# Side chains at an antibody interface with a glyoxalase-family protein

The target is glyoxalase/bleomycin resistance protein/dioxygenase.

Target sequence: MSEYRKTSLAPMLSVRQGKQALEFYKEALAAQVVECLENDGSVVARLSIQGAEFWIADESPDHKNFSPESLGGATTRMVLTVSDPDAFFDRAVAAGGKAIEPVKDQEYGWRLGRVMDPYGHHWEIGRPLT

Starting antibody Fv, numbered sequentially along each chain: VH: QVQLQESGPGLVKPSGTLSLTCAVSGGSIAFLKPLTWVRQPPGRGLEWIGEIDNLEDTYYNPSLKSRVTISVDQSKSQFSLKLTSVTAADTAVYYCLRAGEISQAWGQGTLVTVSS VL: DIQLTQSPSSLSASVGDRVTITCRASQSSREPLNWYQQKPGKAPKFLIFSASNLASGVPSRFSGGGSGTDFTLTISSLQPEDFATYYCQQGDEDYVTFGQGTKVEIK

Every structure and outcome here is a computed prediction, not a laboratory measurement.

## The heavy-chain loops

If the binder is given VH Tyr59→Trp + Gly100→Pro + Glu101→Asp, it is predicted to bind far worse. In the starting design, our first incumbent, VH Tyr59 rests on target Arg5, while VH Glu101 meets target Trp55 and hydrogen-bonds through its backbone to target Glu35. The variant cannot be placed reliably. Proline may distort CDR-H3, but no mutation is isolated.

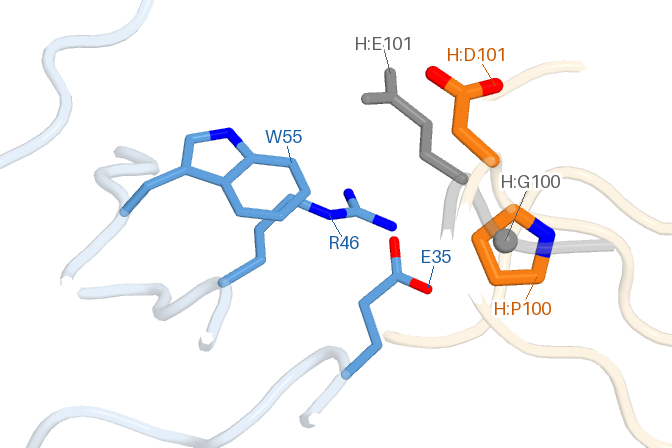
VH Gly100→Pro + Glu101→Asp overlaid on the incumbent's pose near target Glu35, Arg46 and Trp55, with old side chains gray, new ones orange and target residues blue. These views use one predicted model apiece and draw its polar contacts as dashes; a bond that most other predictions lack is treated as absent in the text.

Once VH Leu55→Gly + Gly100→Leu is introduced, predicted binding is about the same. VH position 55 lets go of target Lys6, while VH Leu100 leans on target Glu35, which glycine only grazed. The pose shifts, and gains and losses may cancel. The incumbent stays.

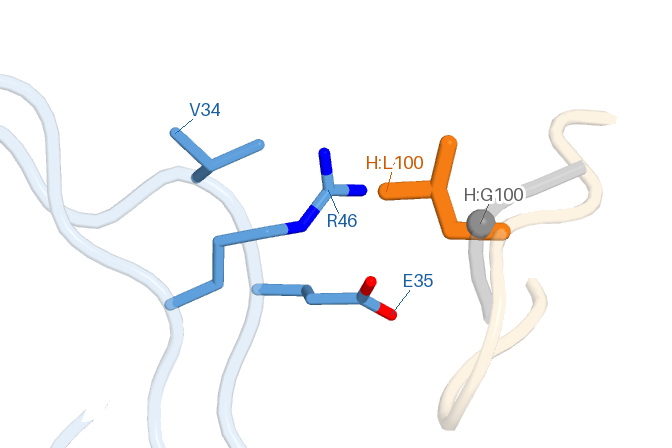
VH Gly100→Leu beside target Val34, Glu35 and Arg46.

For VH Glu51→Tyr + Glu101→Arg, the predicted effect is negligible, and neither is kept. In a shifted pose, VH position 51 goes from skimming target Arg5 to hydrogen-bonding the target Met1 backbone. VH Arg101 preserves glutamate's contacts with target Glu35 and Trp55, suggesting that they depend little on charge.

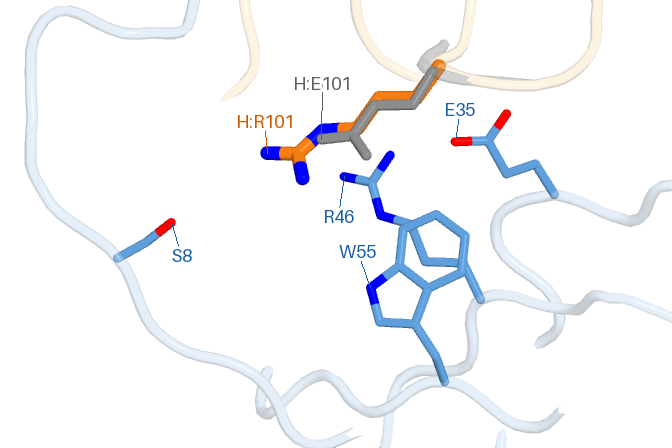
VH Glu101→Arg among target Ser8, Glu35, Arg46 and Trp55.

## Around target Leu37 and the neighboring strands

With VL Phe49→Arg + Asp94→Val, the modelled binder falls far short of the incumbent and has no dependable pose. Framework residue VL Phe49 normally lies against target Leu37, whereas VL Asp94 has no lasting contact. Placing a charge against leucine is the likelier problem.

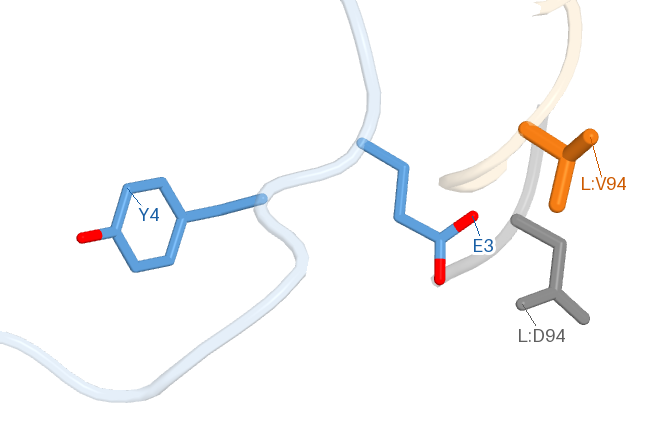
VL Asp94→Val with target Glu3 and Tyr4.

The model says VH Lys33→Ser + Gly100→Asp + Ile102→Thr greatly weakens the interface, leaving its geometry uncertain. The incumbent's VH Lys33 and Gly100 hardly reach the target, but VH Ile102 nestles among target Glu35, Cys36, Leu37, Val44 and Trp55. Threonine may be too small and polar for this largely hydrophobic patch, and aspartate could repel target Glu35.

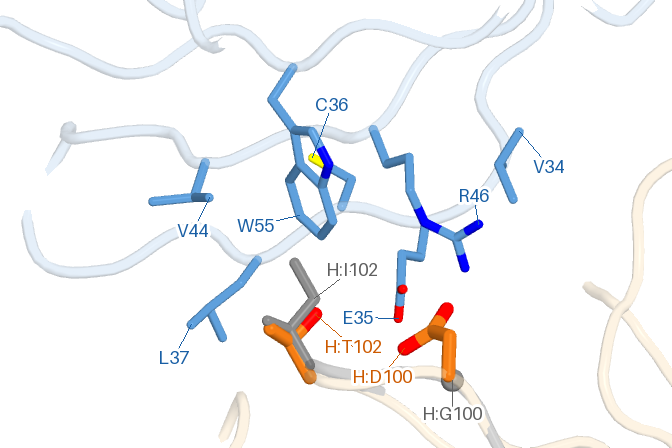
VH Gly100→Asp + Ile102→Thr overlaid on the incumbent's pose near target Glu35, Leu37, Val44 and Trp55.

Per the model, binding after VL Ser56→Trp + Glu93→Ile drops steeply, and no trustworthy pose emerges. Beforehand, VL Ser56 only brushes target Leu37, as VL Glu93 does target Tyr4 and Arg5. Such faint contacts do not explain the loss.

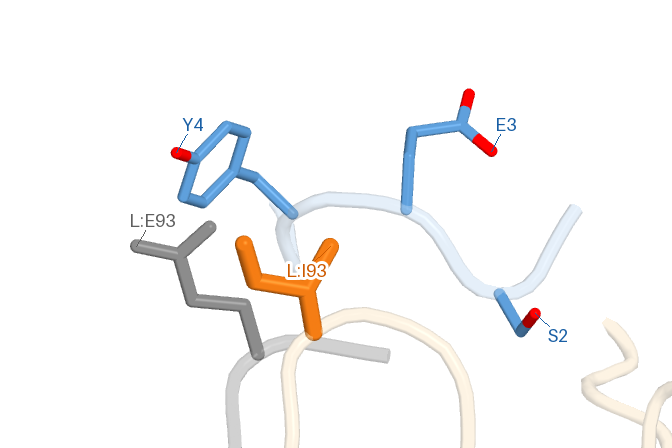
VL Glu93→Ile with target Ser2, Glu3 and Tyr4.

Given VH Gly100→Leu + Ile102→Phe, the binder is expected to bind far worse, with no reliable placement. Leucine beside target Glu35 is tolerated in an earlier variant, so suspicion falls on VH Phe102. Its rigid ring may not fit where isoleucine meets target Leu37, Val44 and Trp55.

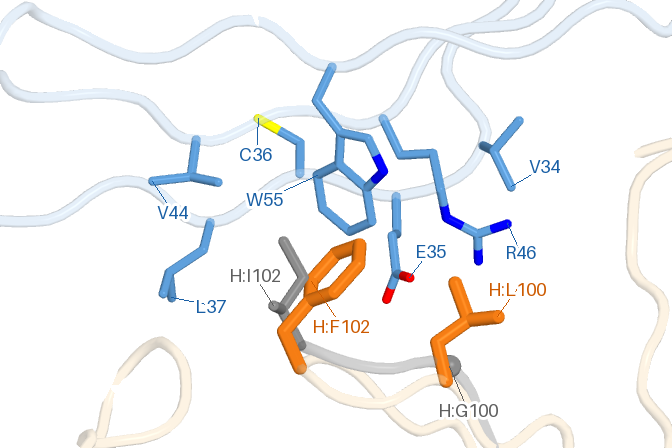
VH Gly100→Leu + Ile102→Phe overlaid on the incumbent's pose near target Glu35, Leu37, Val44 and Trp55.

Once VH Phe31→Tyr + Lys33→Trp is in place, the modelled binder is neither appreciably tighter nor weaker. VH Tyr31 covers target Gln32 and Ser48 as phenylalanine does, and VH Trp33, like lysine, scarcely engages target Arg46. New polar contacts elsewhere bring no clear gain, so the starting design remains the incumbent.

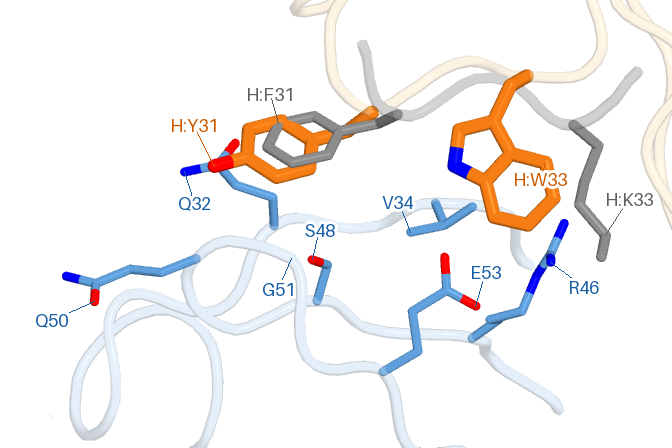
VH Phe31→Tyr + Lys33→Trp near target Gln32, Arg46, Ser48 and Glu53.

For VH Phe31→Gly + Ile102→Thr, the prediction is strongly unfavorable, and the pose is unresolved. Glycine removes the ring that lies on target Gln32 and Ser48, while threonine again puts a hydroxyl where isoleucine meets the hydrophobic patch. Either or both could be responsible.

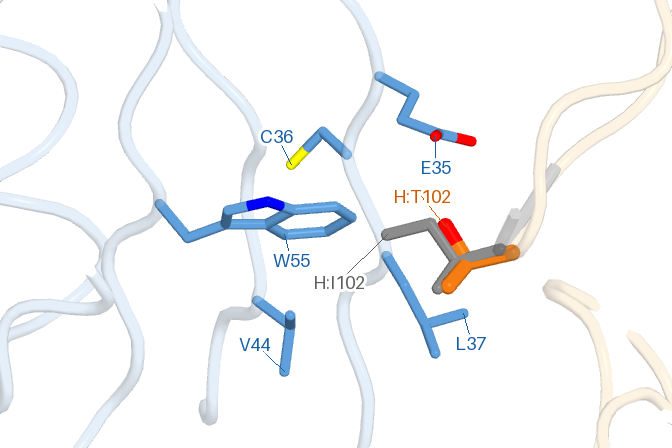
VH Ile102→Thr overlaid on the incumbent's pose near target Cys36, Leu37, Val44 and Trp55.

## The target's N-terminal segment and Glu35

With VH Glu101→Ile + VL Glu31→Tyr, the binder is predicted to outperform the incumbent, and both mutations carry forward. VH Ile101 keeps the backbone bond to target Glu35 and the contact with target Trp55, and adds target Tyr4. VL position 31, previously without a stable partner, now lies against target Tyr4 and Arg5. Both larger nonpolar surfaces plausibly help cover the N-terminal helix. Elsewhere, VH Asp53 gains a salt bridge to target Lys6.

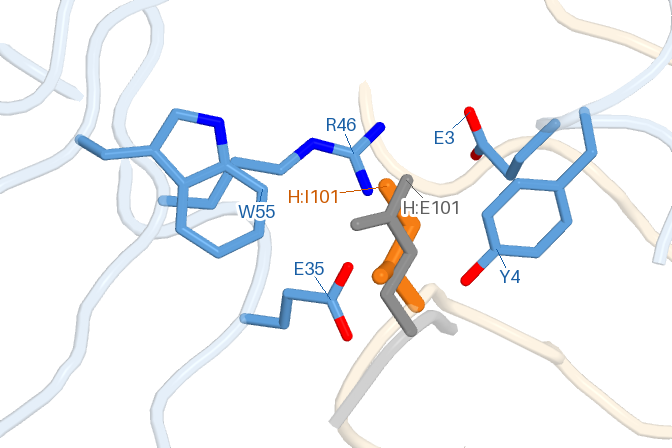
VH Glu101→Ile among target Glu3, Tyr4, Glu35 and Trp55.

The model says VH Ser103→Gly + VL Arg30→Leu weakens the interface. VH Ser103 holds target Glu35 through both backbone and hydroxyl, and glycine retains only the backbone bond. VL position 30 loses a light touch on target Tyr4. The missing hydroxyl seems the likelier cost.

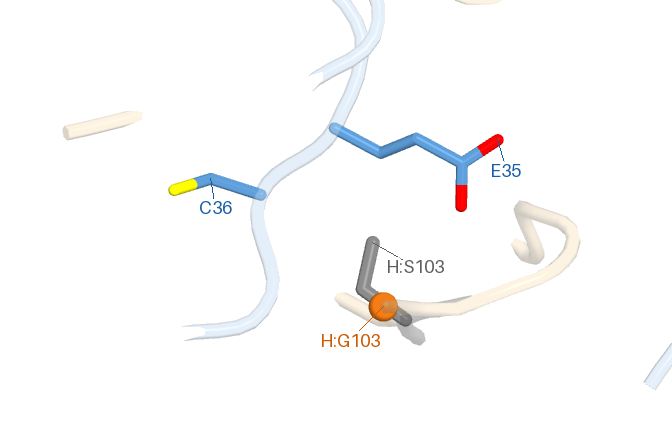
VH Ser103→Gly beside target Glu35 and Cys36.

Per the model, binding after VH Glu51→Thr + VL Arg30→His + VL Val96→Ile moves downward. In this incumbent, VH Glu51 hydrogen-bonds to target Ser2 and pairs with target Arg5, VL Val96 contacts target Met1, and VL Arg30 grazes target Tyr4. None of the replacements holds a contact. The pose shifts, and new salt bridges from VL Asp92 and Glu93 to target Arg5 apparently fail to compensate.

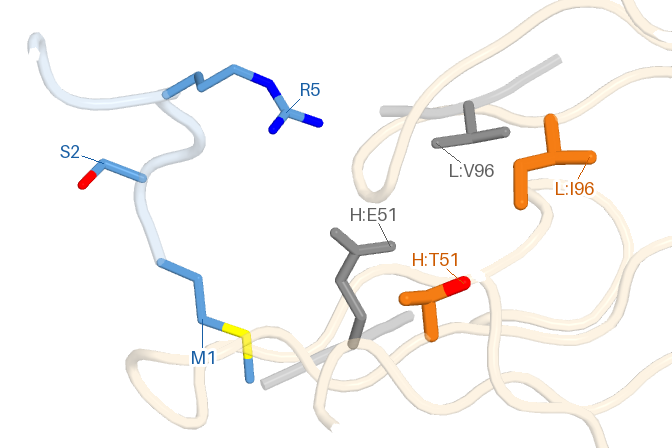
VH Glu51→Thr + VL Val96→Ile with target Met1, Ser2 and Arg5.

If the binder receives VH Pro34→Asp + VL Tyr95→Ser, it is expected to bind better, and this variant becomes the incumbent. VH Pro34 simply rests on target Glu3. Aspartate instead hydrogen-bonds to the backbone of target Met1, Ser2 and Glu3, and to that serine's hydroxyl. A carboxylate suits the exposed amides at the start of a helix, which may outweigh repulsion from target Glu3. VL position 95 stays marginal to target Arg5, so it probably contributes less.

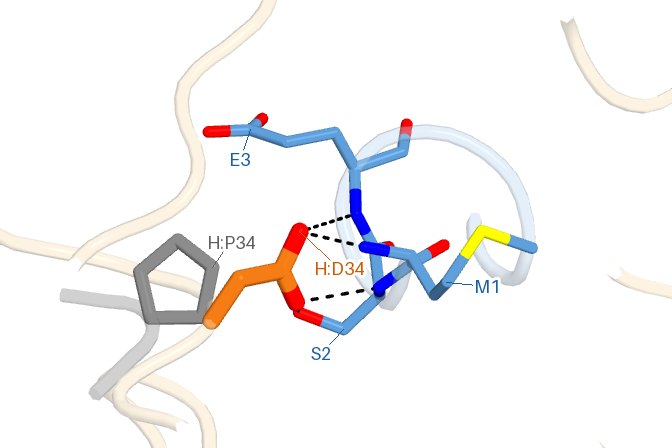
VH Pro34→Asp beside target Met1, Ser2 and Glu3.

## The light-chain side

Once VL Phe49→Gln + Asp94→Ser is introduced, predicted binding weakens. VL Gln49 gives up target Leu37 and only skims target Tyr4, while VL position 94 remains peripheral. VH Asp34 and Glu51 also lose hydrogen bonds to target Ser2. Both polar replacements of VL Phe49 fare poorly, suggesting that its ring matters, though each accompanies a mutation at VL position 94.

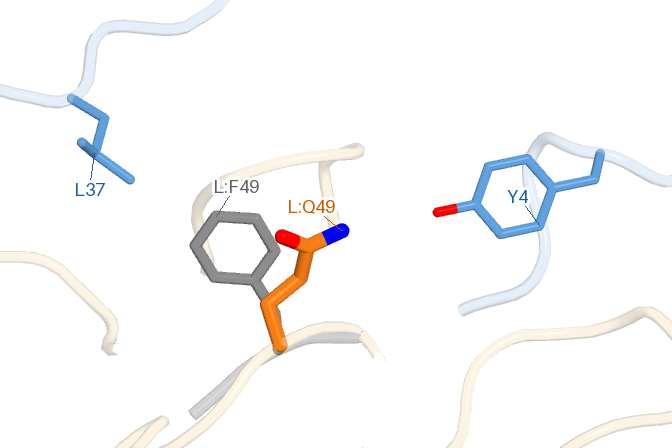
VL Phe49→Gln with target Tyr4 and Leu37.

For VH Ser28→Leu + VL Tyr31→Asp + VL Gln89→Trp, the prediction is unfavorable. VH Leu28 engages target Gln32 more fully, while VL position 89 loses its faint contact with target Met1. VL Tyr31 spans target Met1, Tyr4 and Arg5; aspartate leaves the methionine, keeps the tyrosine and forms a salt bridge with the arginine. However, VH Glu51 and Tyr59 lose that same arginine, so the new bridge may merely displace existing contacts.

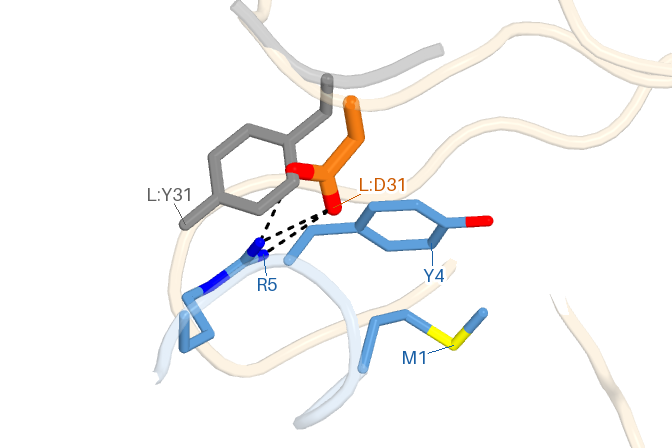
VL Tyr31→Asp beside target Met1, Tyr4 and Arg5.

## CDR-H1 and CDR-H2

With VH Phe31→Leu + Lys33→Arg + Leu55→Asp, the modelled binder outperforms the incumbent and replaces it. VH Leu31 keeps target Gln32 and trades target Gln50 and Gly51 for Ser48. VH Arg33 lies along target Glu3 as lysine did, but adds salt bridges to target Glu3 and Glu53, despite remaining near target Arg46. VH Asp55 pairs with target Lys6, which leucine hardly reached. Better charge matching is a plausible cause, although the mutations are not separated.

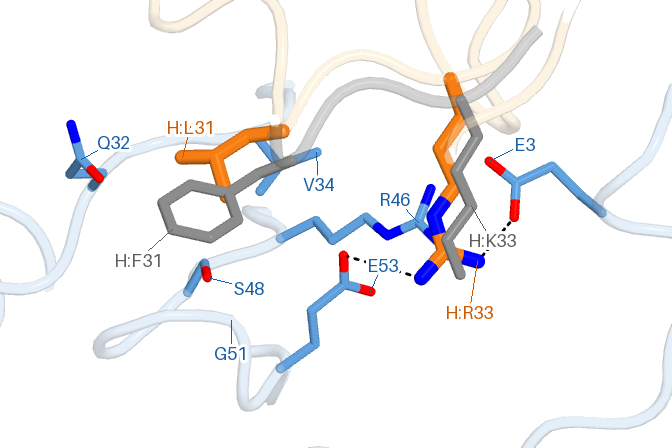
VH Phe31→Leu + Lys33→Arg near target Glu3, Gln32, Arg46, Ser48 and Glu53.

## What the target wants from a binder

This last variant ranks best overall and is predicted to bind far better than the start. It carries VH Phe31→Leu + Lys33→Arg + Pro34→Asp + Leu55→Asp + Glu101→Ile and VL Glu31→Tyr + Tyr95→Ser.

Final sequence: VH: QVQLQESGPGLVKPSGTLSLTCAVSGGSIALLRDLTWVRQPPGRGLEWIGEIDNDEDTYYNPSLKSRVTISVDQSKSQFSLKLTSVTAADTAVYYCLRAGIISQAWGQGTLVTVSS VL: DIQLTQSPSSLSASVGDRVTITCRASQSSRYPLNWYQQKPGKAPKFLIFSASNLASGVPSRFSGGGSGTDFTLTISSLQPEDFATYYCQQGDEDSVTFGQGTKVEIK

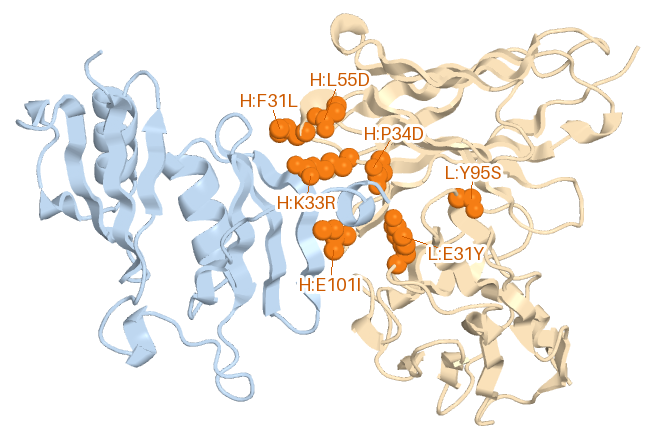
The final complex, with the target pale blue, the binder pale orange and side chains that differ from the start as orange spheres.

Along the target's strands, the predictions favor isoleucine at VH 101 and 102 around target Trp55, phenylalanine at VL 49 against target Leu37, and a sizeable side chain at VH 31 over target Gln32. Target Glu35 is held by the CDR-H3 backbone and the hydroxyl of VH Ser103.

At the target's N-terminus, they favor aspartate at VH 34 for the exposed backbone and tyrosine at VL 31 across target Tyr4 and Arg5. They also favor complementary charges: VH Arg33 for target Glu3 and Glu53, VH Glu51 for target Arg5, and VH Asp53, Asp55 and Asp57 for target Lys6.

They argue against threonine or phenylalanine at VH 102, polar residues at VL 49, proline or aspartate at VH 100, and shortening VH Glu51 or Ser103. Because every variant combines mutations, each of these preferences remains an inference.